# Editing a minibinder against a manganese transport regulator

The target is the manganese transport regulator from Clostridiales Family XVII. Incertae Sedis.

Target sequence: MSTPSQEDYLEAIWVLTDQKGYARVTDLAERLAISPASASKMVRRLHEAGLLTYERYRGFAFTPEGKRQGRLLYARHQILERFLTHLAIGTAEDVHRVVEGIEHHFDVLRLNQIEHLVHYIDAHPEWWNQFLKDGGPEE

Starting binder: DHANETFSQSVFRIIRTILRRRGYSEGEIDDIADYFAFTVFSRDLMGDDPNDESGLSLSDAEIESKLNEILAQ

Here is the predicted structure of the unmutated complex.
């Protein structure tokens, strides 16, 4: 496992805080498969950067700016995941792993065209099914 | 016997032992331990390996002292 990037942390924090609004350092460590000391170090750095708050007896939460960044990173992951799912490249777990490996290469401009294609496919399932049939093996 | 524990596992075990003896609920213990991690573990003591805790050390007395400071807040 490579060392998680700041983007990996923000994406994980978005998921962890989605329901309750707060998460614990130990939950983050478990999700990212890192030590609690490493997770604590990054949580403090993000706190000092104005992306998180920490409330005693609740845990950490996003500031408005942290939430904005976390939401965008999570949306990127979801768009890429749906794109690769349409391409039928493997199981859901294979798709998730490939997205994790490539998502850092997609800035806003690159992602916009993929998002447009995903929405078009979702809106035109018969066209997409015909596309796959024409490109597939005979019989 | 705790000889195979990581730094984090050892610290959390000691904290939980102390707090249970003092009558805290499991929910309170979880919250206090997490705040301890947030406040105490934030040092840059490791290289690039996020799972390497080697070089981190707190004695039982240091753990209890820092815990008492947190609880006095």
């Amino acid at each position: 496992m490579s060392t998680p990037s700041q983007e990996d942390y923000l994406e994980a924090i978005w998921v962890l805080t989605d329901q309750k609004g707060y998460a614990r350092v130990t939950d983050l460590a478990e999700r990212l498969a890192i030590s609690p000391a490493s997770a604590s170090k990054m949580v403090r750095r993000l706190h000092e950067a104005g992306l998180l708050t920490y409330e005693r007896y609740r845990g950490f939460a996003f500031t408005p700016e942290g939430k904005r960044q976390g939401r965008l990173l999570y949306a990127r992951h979801q768009i890429l995941e749906r794109f690769l799912t349409h391409l039928a490249i493997g199981t859901a777990e294979d798709v998730h792993r490939v997205v994790e490996g490539i998502e850092h290469h997609f800035d806003v401009l690159r992602l916009n065209q993929i998002e447009h294609l995903v929405h078009y496919i979702d809106a035109h399932p018969e066209w997409w099914n015909q596309f796959l049939k024409d490109g597939g093996p005979e019989e | 016997d705790h000889a195979n524990e990581t730094f984090s596992q050892s610290v959390f075990r000691i904290i939980r032992t102390i707090l249970r003896r003092r009558g805290y609920s499991e929910g309170e213990i979880d919250d206090i331990a997490d705040y301890f991690a947030f406040t105490v573990f934030s040092r840059d003591l490791m290289g690039d390996d996020p799972n390497d805790e080697s070089g981190l050390s707190l004695s039982d007395a240091e753990i209890e002292s820092k815990l008492n400071e947190i609880l006095a807040q």

Nothing here has been measured at the bench: every structure and every change in binding is a model's prediction.

## Design 1: Y35Q/A37S/F41L/S42D

Y35Q/A37S/F41L/S42D is expected to give a much weaker binder than the start, which remains the current lead. Before the edits, binder Tyr35 rests against target Tyr54 and Arg56, Ala37 has a backbone hydrogen bond to target Ser40, Phe41 covers target Pro36 and Ala37, and Ser42 hydrogen-bonds to target Arg44. The variant cannot be placed reliably. Losing the aromatic rings may be costly, but no edit can be blamed alone.

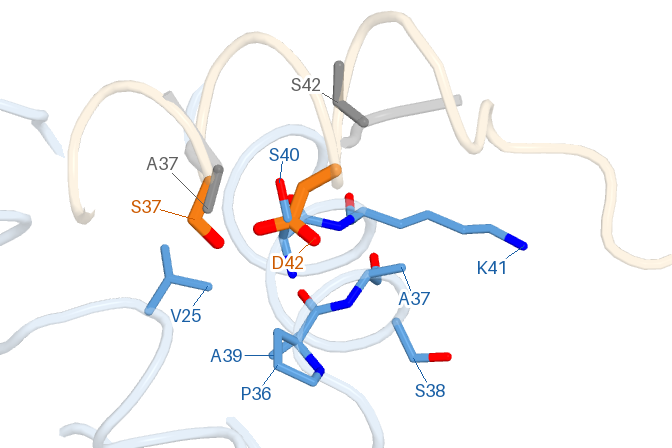
S42D and A37S laid onto the earlier pose near target Pro36, Ala37 and Ser40, with old side chains gray, new ones orange and target residues blue. These views use one predicted model apiece and draw its polar contacts as dashes; the text counts only contacts that most of the models share.

## Design 2: N4G/D34N/T39V/F41M

With N4G/D34N/T39V/F41M, the design is more likely to bind, by the model, and becomes the current lead. In the binder's second helix, Asn34 keeps the aspartate's hydrogen bonds to the backbone of target Val25 and Thr26, and trades a side-chain bond to target Tyr54 for one to Thr26. An amide can donate as well as accept hydrogen bonds, which may suit this polar site.

Binder Met41 only brushes target Ala37 and Ser40, position 39 still just grazes target Arg44, and position 4 has no lasting contact. All four edits carry forward, their separate contributions unknown.

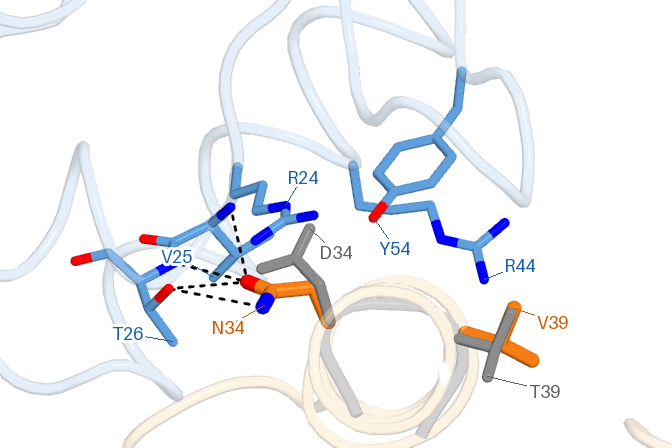
D34N and T39V with target Arg24, Val25, Thr26, Arg44 and Tyr54.

## Design 3: N34Y/D44P

N34Y/D44P is expected to hurt badly and is dropped. The model finds no dependable arrangement for the complex. A bulky tyrosine probably cannot reproduce binder Asn34's hydrogen bonds to target Val25 and Thr26. Binder Asp44 only skims target Lys41, but proline there could also distort the loop.

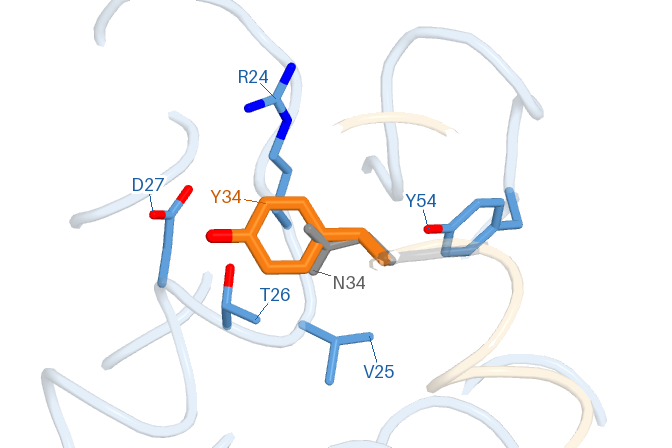
N34Y laid onto the earlier pose beside target Arg24, Val25, Thr26 and Tyr54.

## Design 4: I70R/Q73G

By the model, I70R/Q73G makes binding far less likely, so the current lead stands. Binder Ile70, in the third helix, hydrogen-bonds through its backbone to target Arg56, which the binder's terminal Gln73 lightly touches. A new arginine might repel Arg56, though the variant's placement is too uncertain to show this.

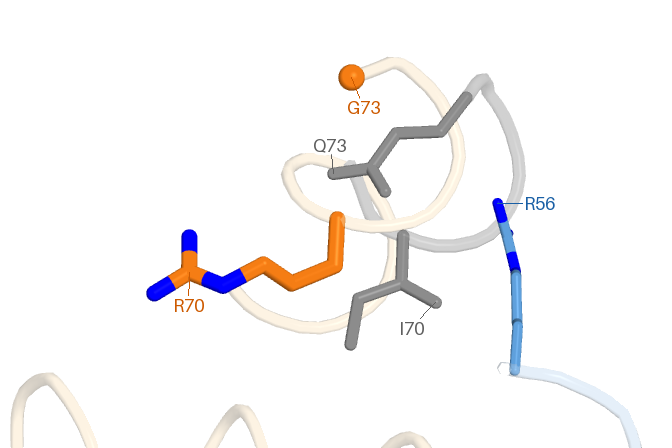
I70R and Q73G laid onto the earlier pose near target Arg56.

## Design 5: N34M/L45Y

A much weaker binder is expected from N34M/L45Y, and neither edit is kept. No reliable complex emerges. Methionine lacks the amide that binder Asn34 presents to target Val25 and Thr26, while tyrosine may crowd the spot where binder Leu45 meets target Ser38. Either could explain the loss.

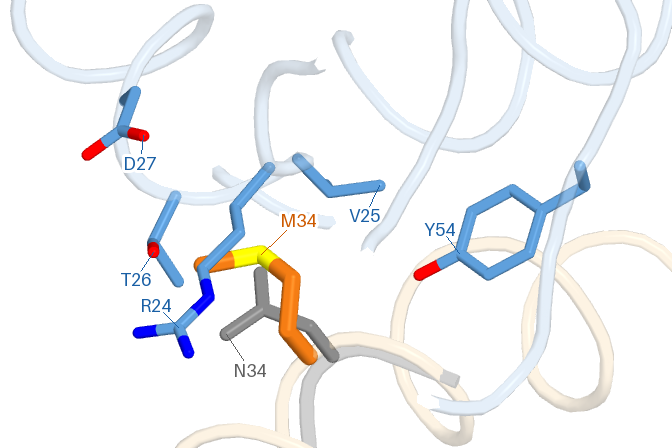
N34M laid onto the earlier pose among target Arg24, Val25, Thr26 and Tyr54.

## Design 6: N51H

N51H is expected to hurt and is not retained. In the binder's long loop, Asn51 hydrogen-bonds to the backbone of target Ala33 and Ser35. Histidine instead bonds to target Tyr9 and lies against Thr3, Ile34 and Ser38. The salt bridge from binder Asp30 to target Arg24 also disappears, and the new contacts apparently fail to compensate.

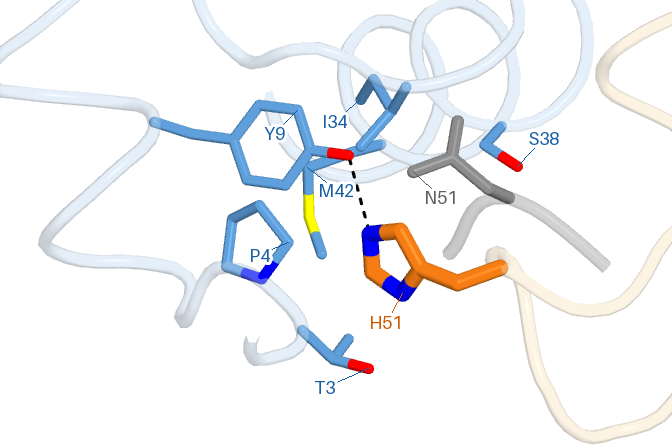
N51H, with the old binder laid onto the new pose, near target Thr3, Tyr9, Ile34 and Ser38.

## Design 7: N34D/S59T

The N34D/S59T design is less likely to bind, by the model, and is set aside. Binder Asp34 still reaches the backbone of target Val25 and Thr26 but lacks asparagine's additional bond to Thr26. Binder Glu53 also loses its hydrogen bond to target Ser35. Because binder position 59 has no persistent contact in either form, the return to aspartate is the likelier cause.

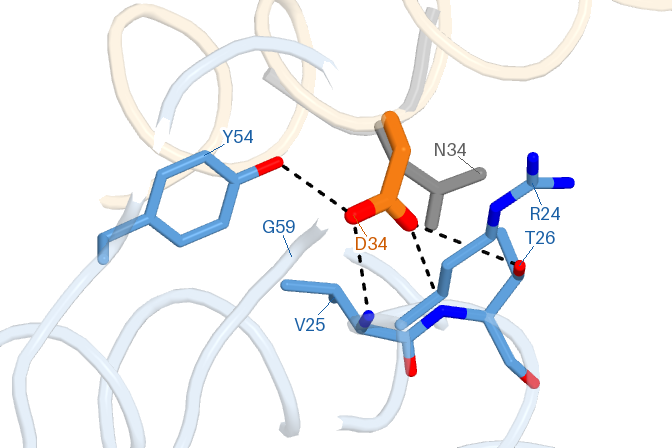
N34D with target Arg24, Val25, Thr26 and Tyr54.

## Design 8: F38Y/P50S

F38Y/P50S is expected to yield a weaker binder, leaving the current lead in place. Binder Phe38 nestles among target Val43, Arg44, His47 and Tyr54; tyrosine loses His47 and a backbone hydrogen bond to Arg44. In the binder's loop, Ser50 keeps a backbone bond to target Ser38 but gives up proline's contacts with target Thr3, Ile34 and Ser35. The ring's added hydroxyl and a looser loop are both plausible costs.

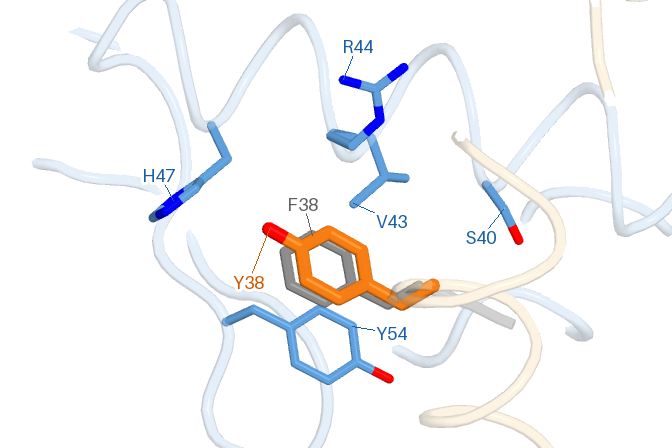
F38Y among target Val43, Arg44, His47 and Tyr54.

## Design 9: N51Q/I70D

N51Q/I70D is expected to hurt greatly and is discarded. Binder Asp70 gains a salt bridge to target Arg56, but the longer Gln51 leaves the backbone of target Ala33 and Ser35 for Ala37, Ser38 and Lys41. The whole binder shifts, and its Ser8 and Phe12 lose contact with target Pro36. An attractive new charge pair seems unable to offset this rearrangement.

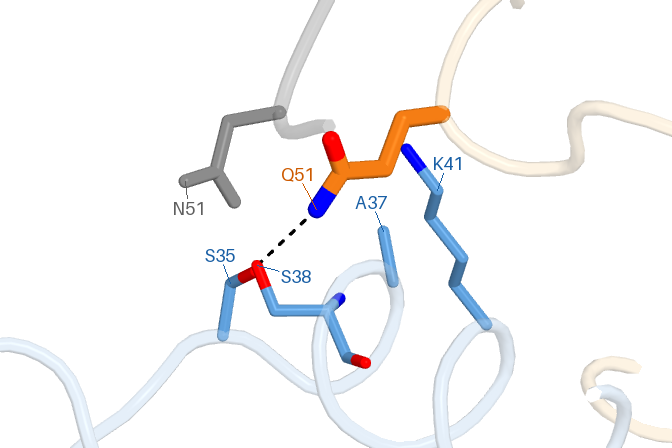
N51Q, with the old binder laid onto the new pose, beside target Ser35, Ala37, Ser38 and Lys41.

## Design 10: F12L/D31H/D48I/I70V

The model finds F12L/D31H/D48I/I70V less likely to bind, so none of these edits advances. The smaller binder Leu12 retains target Pro36 but loses Thr26. Binder His31 exchanges a salt bridge with target Arg24 for contact with Arg56. Binder positions 48 and 70 lose their backbone hydrogen bonds to target Thr3 and Arg56, respectively. The cost may be spread across these sites.

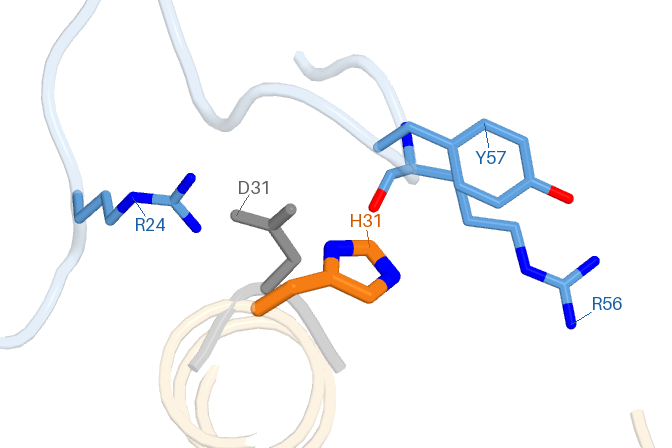
D31H with target Arg24, Arg56 and Tyr57.

## Design 11: E53M

E53M alone is expected to make a far weaker binder and is rejected. Binder Glu53, in the loop, leans on target Ser35 and hydrogen-bonds to it. Methionine has similar reach but no carboxylate, and the model cannot settle on a placement. This suggests that polarity or charge matters here.

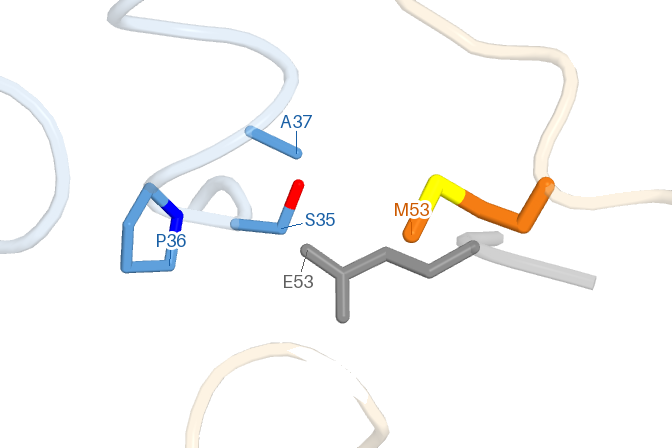
E53M near target Ser35, Pro36 and Ala37.

## Design 12: F38I/V39N/L45Y/L71E

With F38I/V39N/L45Y/L71E, binding is much less likely by the model, and the current lead is unchanged. Isoleucine removes the binder ring that meets target Val43, His47 and Tyr54. Binder Val39 grazes target Arg44 and binder Leu71 has no steady target contact, so polar replacements might instead disturb the fold. L45Y again adds bulk near target Ser38. Without a trustworthy structure, these remain possibilities.

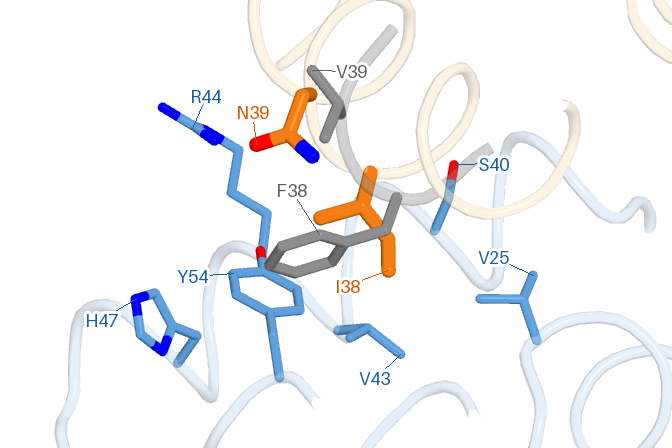
F38I and V39N with target Val43, Arg44, His47 and Tyr54.

## Design 13: D31W

D31W is expected to help, and this design becomes the current lead. Binder Asp31, in the second helix, forms a salt bridge with target Arg24 and touches Tyr57. Tryptophan gives up the bridge and lies against target Arg56 and Tyr57. Its broad ring plausibly buries enough surface to outweigh the lost charge pair.

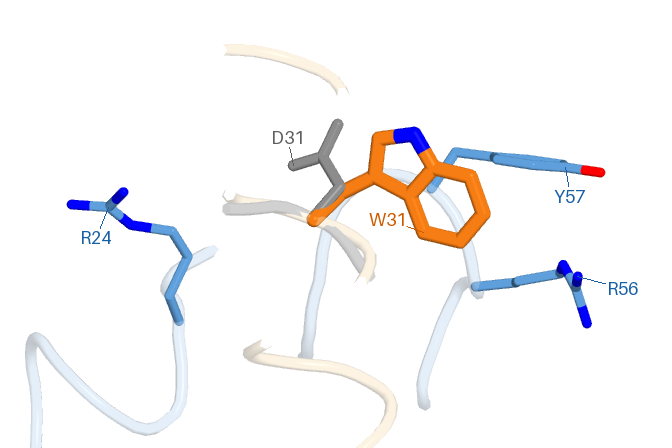
D31W beside target Arg24, Arg56 and Tyr57.

## Design 14: D44L

Adding D44L to the Trp31 design is expected to hurt severely, so the current lead holds. Binder Asp44 has no sustained target contact here, yet the leucine variant cannot be positioned with confidence. The contacts do not explain this result.

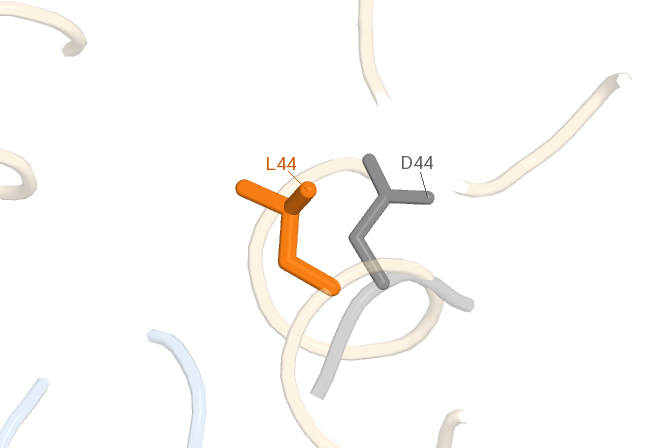
D44L laid onto the earlier pose, with no target residue close enough to draw.

## Design 15: P50L

P50L leaves the design about as likely to bind, by the model, and is not carried forward. Binder Pro50 touches target Thr3, Pro4 and Ile34, with backbone hydrogen bonds to Ser35 and Ser38. Leucine rests on target Lys41 instead, and binder Leu45 and Asn51 also lose contacts. The loop may have more than one workable arrangement.

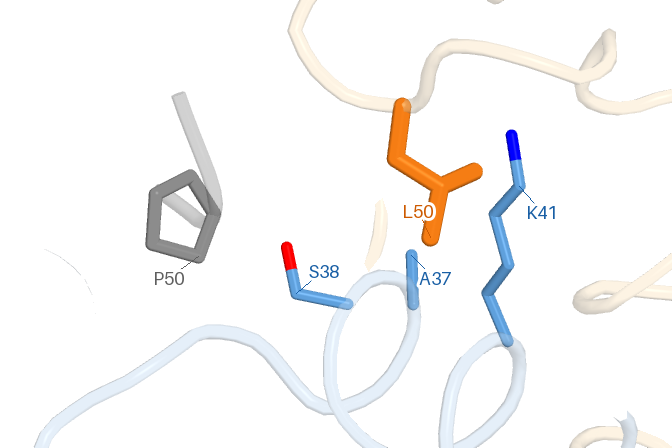
P50L, with the old binder laid onto the new pose, near target Ala37, Ser38 and Lys41.

## Design 16: N34E

N34E is expected to produce a much weaker binder and is dropped. No convincing complex is predicted. Glutamate adds length and charge where binder Asn34 fits against the backbone of target Val25 and Thr26. Since aspartate can hold that site, the extra length is the more probable problem.

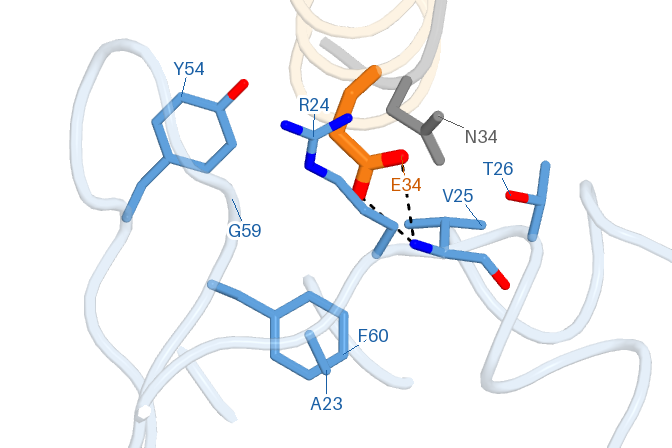
N34E among target Arg24, Val25, Thr26 and Tyr54.

## Design 17: W31D/D44L

W31D/D44L is expected to give a stronger binder and takes over as the current lead. Binder Asp31 touches target Tyr57 without regaining its salt bridge, and binder Leu44 makes a backbone hydrogen bond to target Lys41. Nearby, binder Met41, Ser42 and Arg43 gain contacts with target Pro36, Ser40 and Arg44, respectively, while binder Leu45 leaves target Ala37 and Ser38.

This sequence differs from design 14 only at position 31, so the effect of Leu44 depends on its background. Perhaps the end of the second helix can settle this way with Asp31 but not with Trp31.

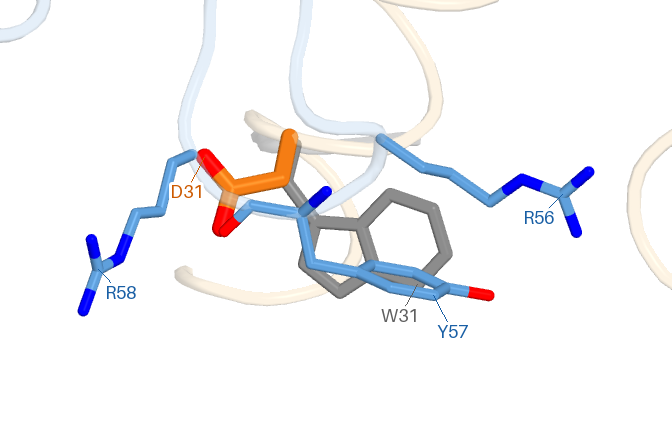
W31D with target Arg56, Tyr57 and Arg58.

## Design 18: A33L/N34D/M41F/K66Y

A33L/N34D/M41F/K66Y lowers the modelled likelihood of binding and is not kept. Binder Asp34 loses asparagine's contacts with target Thr26. Binder Phe41 covers target Pro36 and Ala37 as methionine does, and binder positions 33 and 66 make no stable contact. As in design 7, suspicion falls on N34D, though it is not isolated.

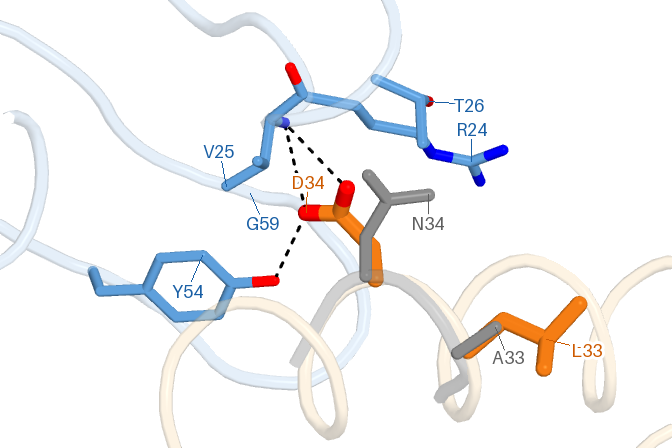
N34D and A33L near target Arg24, Val25, Thr26 and Tyr54.

## Design 19: F12D/E53P

F12D/E53P is expected to hurt a great deal, and the current lead stays. The variant has no well-defined position on the target. Aspartate puts a charge where binder Phe12, in the first helix, covers target Thr26 and Pro36. Proline removes the Glu53 side chain that hydrogen-bonds to target Ser35 and the Ala37 backbone. Both losses could contribute.

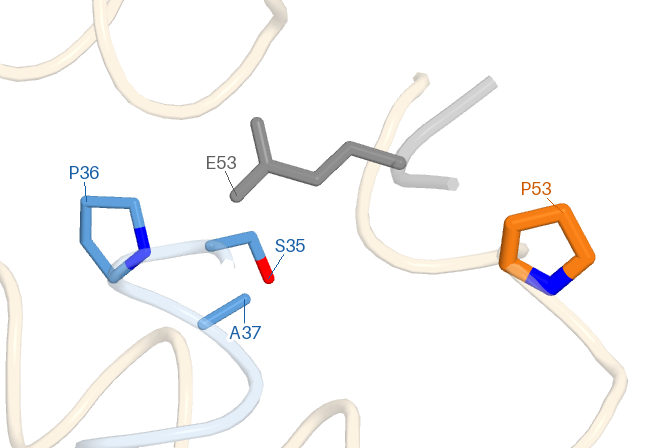
E53P laid onto the earlier pose beside target Ser35, Pro36 and Ala37.

## The final design

Design 17 is the best overall and is far more likely to bind than the start, by the model. It carries N4G/D34N/T39V/F41M/D44L, with position 31 back at aspartate, and its interface is predicted with confidence.

Final sequence: DHAGETFSQSVFRIIRTILRRRGYSEGEIDDIANYFAFVVMSRLLMGDDPNDESGLSLSDAEIESKLNEILAQ

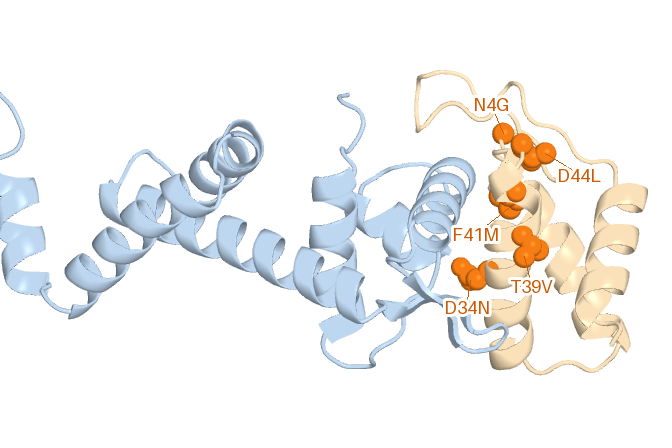
The whole final complex, target pale blue and binder pale orange, with side chains that differ from the start as orange spheres.

## What this target wants from a binder

The predictions favor a short polar side chain at binder position 34, preferably asparagine, hydrogen-bonded to target Val25 and Thr26. Aspartate fits but appears in less favored designs, and every design with a larger residue there fares far worse.

Around that site, they favor nonpolar cover: binder Phe12 on target Thr26 and Pro36, Tyr35 on target Tyr54 and Arg56, Phe38 on target Val43 and His47, and methionine or phenylalanine at 41 on target Pro36 and Ala37. The evidence for these comes from combined edits, as does the case for keeping binder Ser42 by target Arg44 and Ile70 by target Arg56.

In the binder's loop, single edits support keeping Asn51 and Glu53 as hydrogen-bonding partners around target Ser35, while position 50 accepts proline or leucine. Binder positions 31 and 44 are best chosen together: Trp31 is predicted to help alongside Asp44, and Asp31 with Leu44 to do better still. The predictions argue against pairing Trp31 with Leu44, lengthening residue 34, or making residue 53 nonpolar.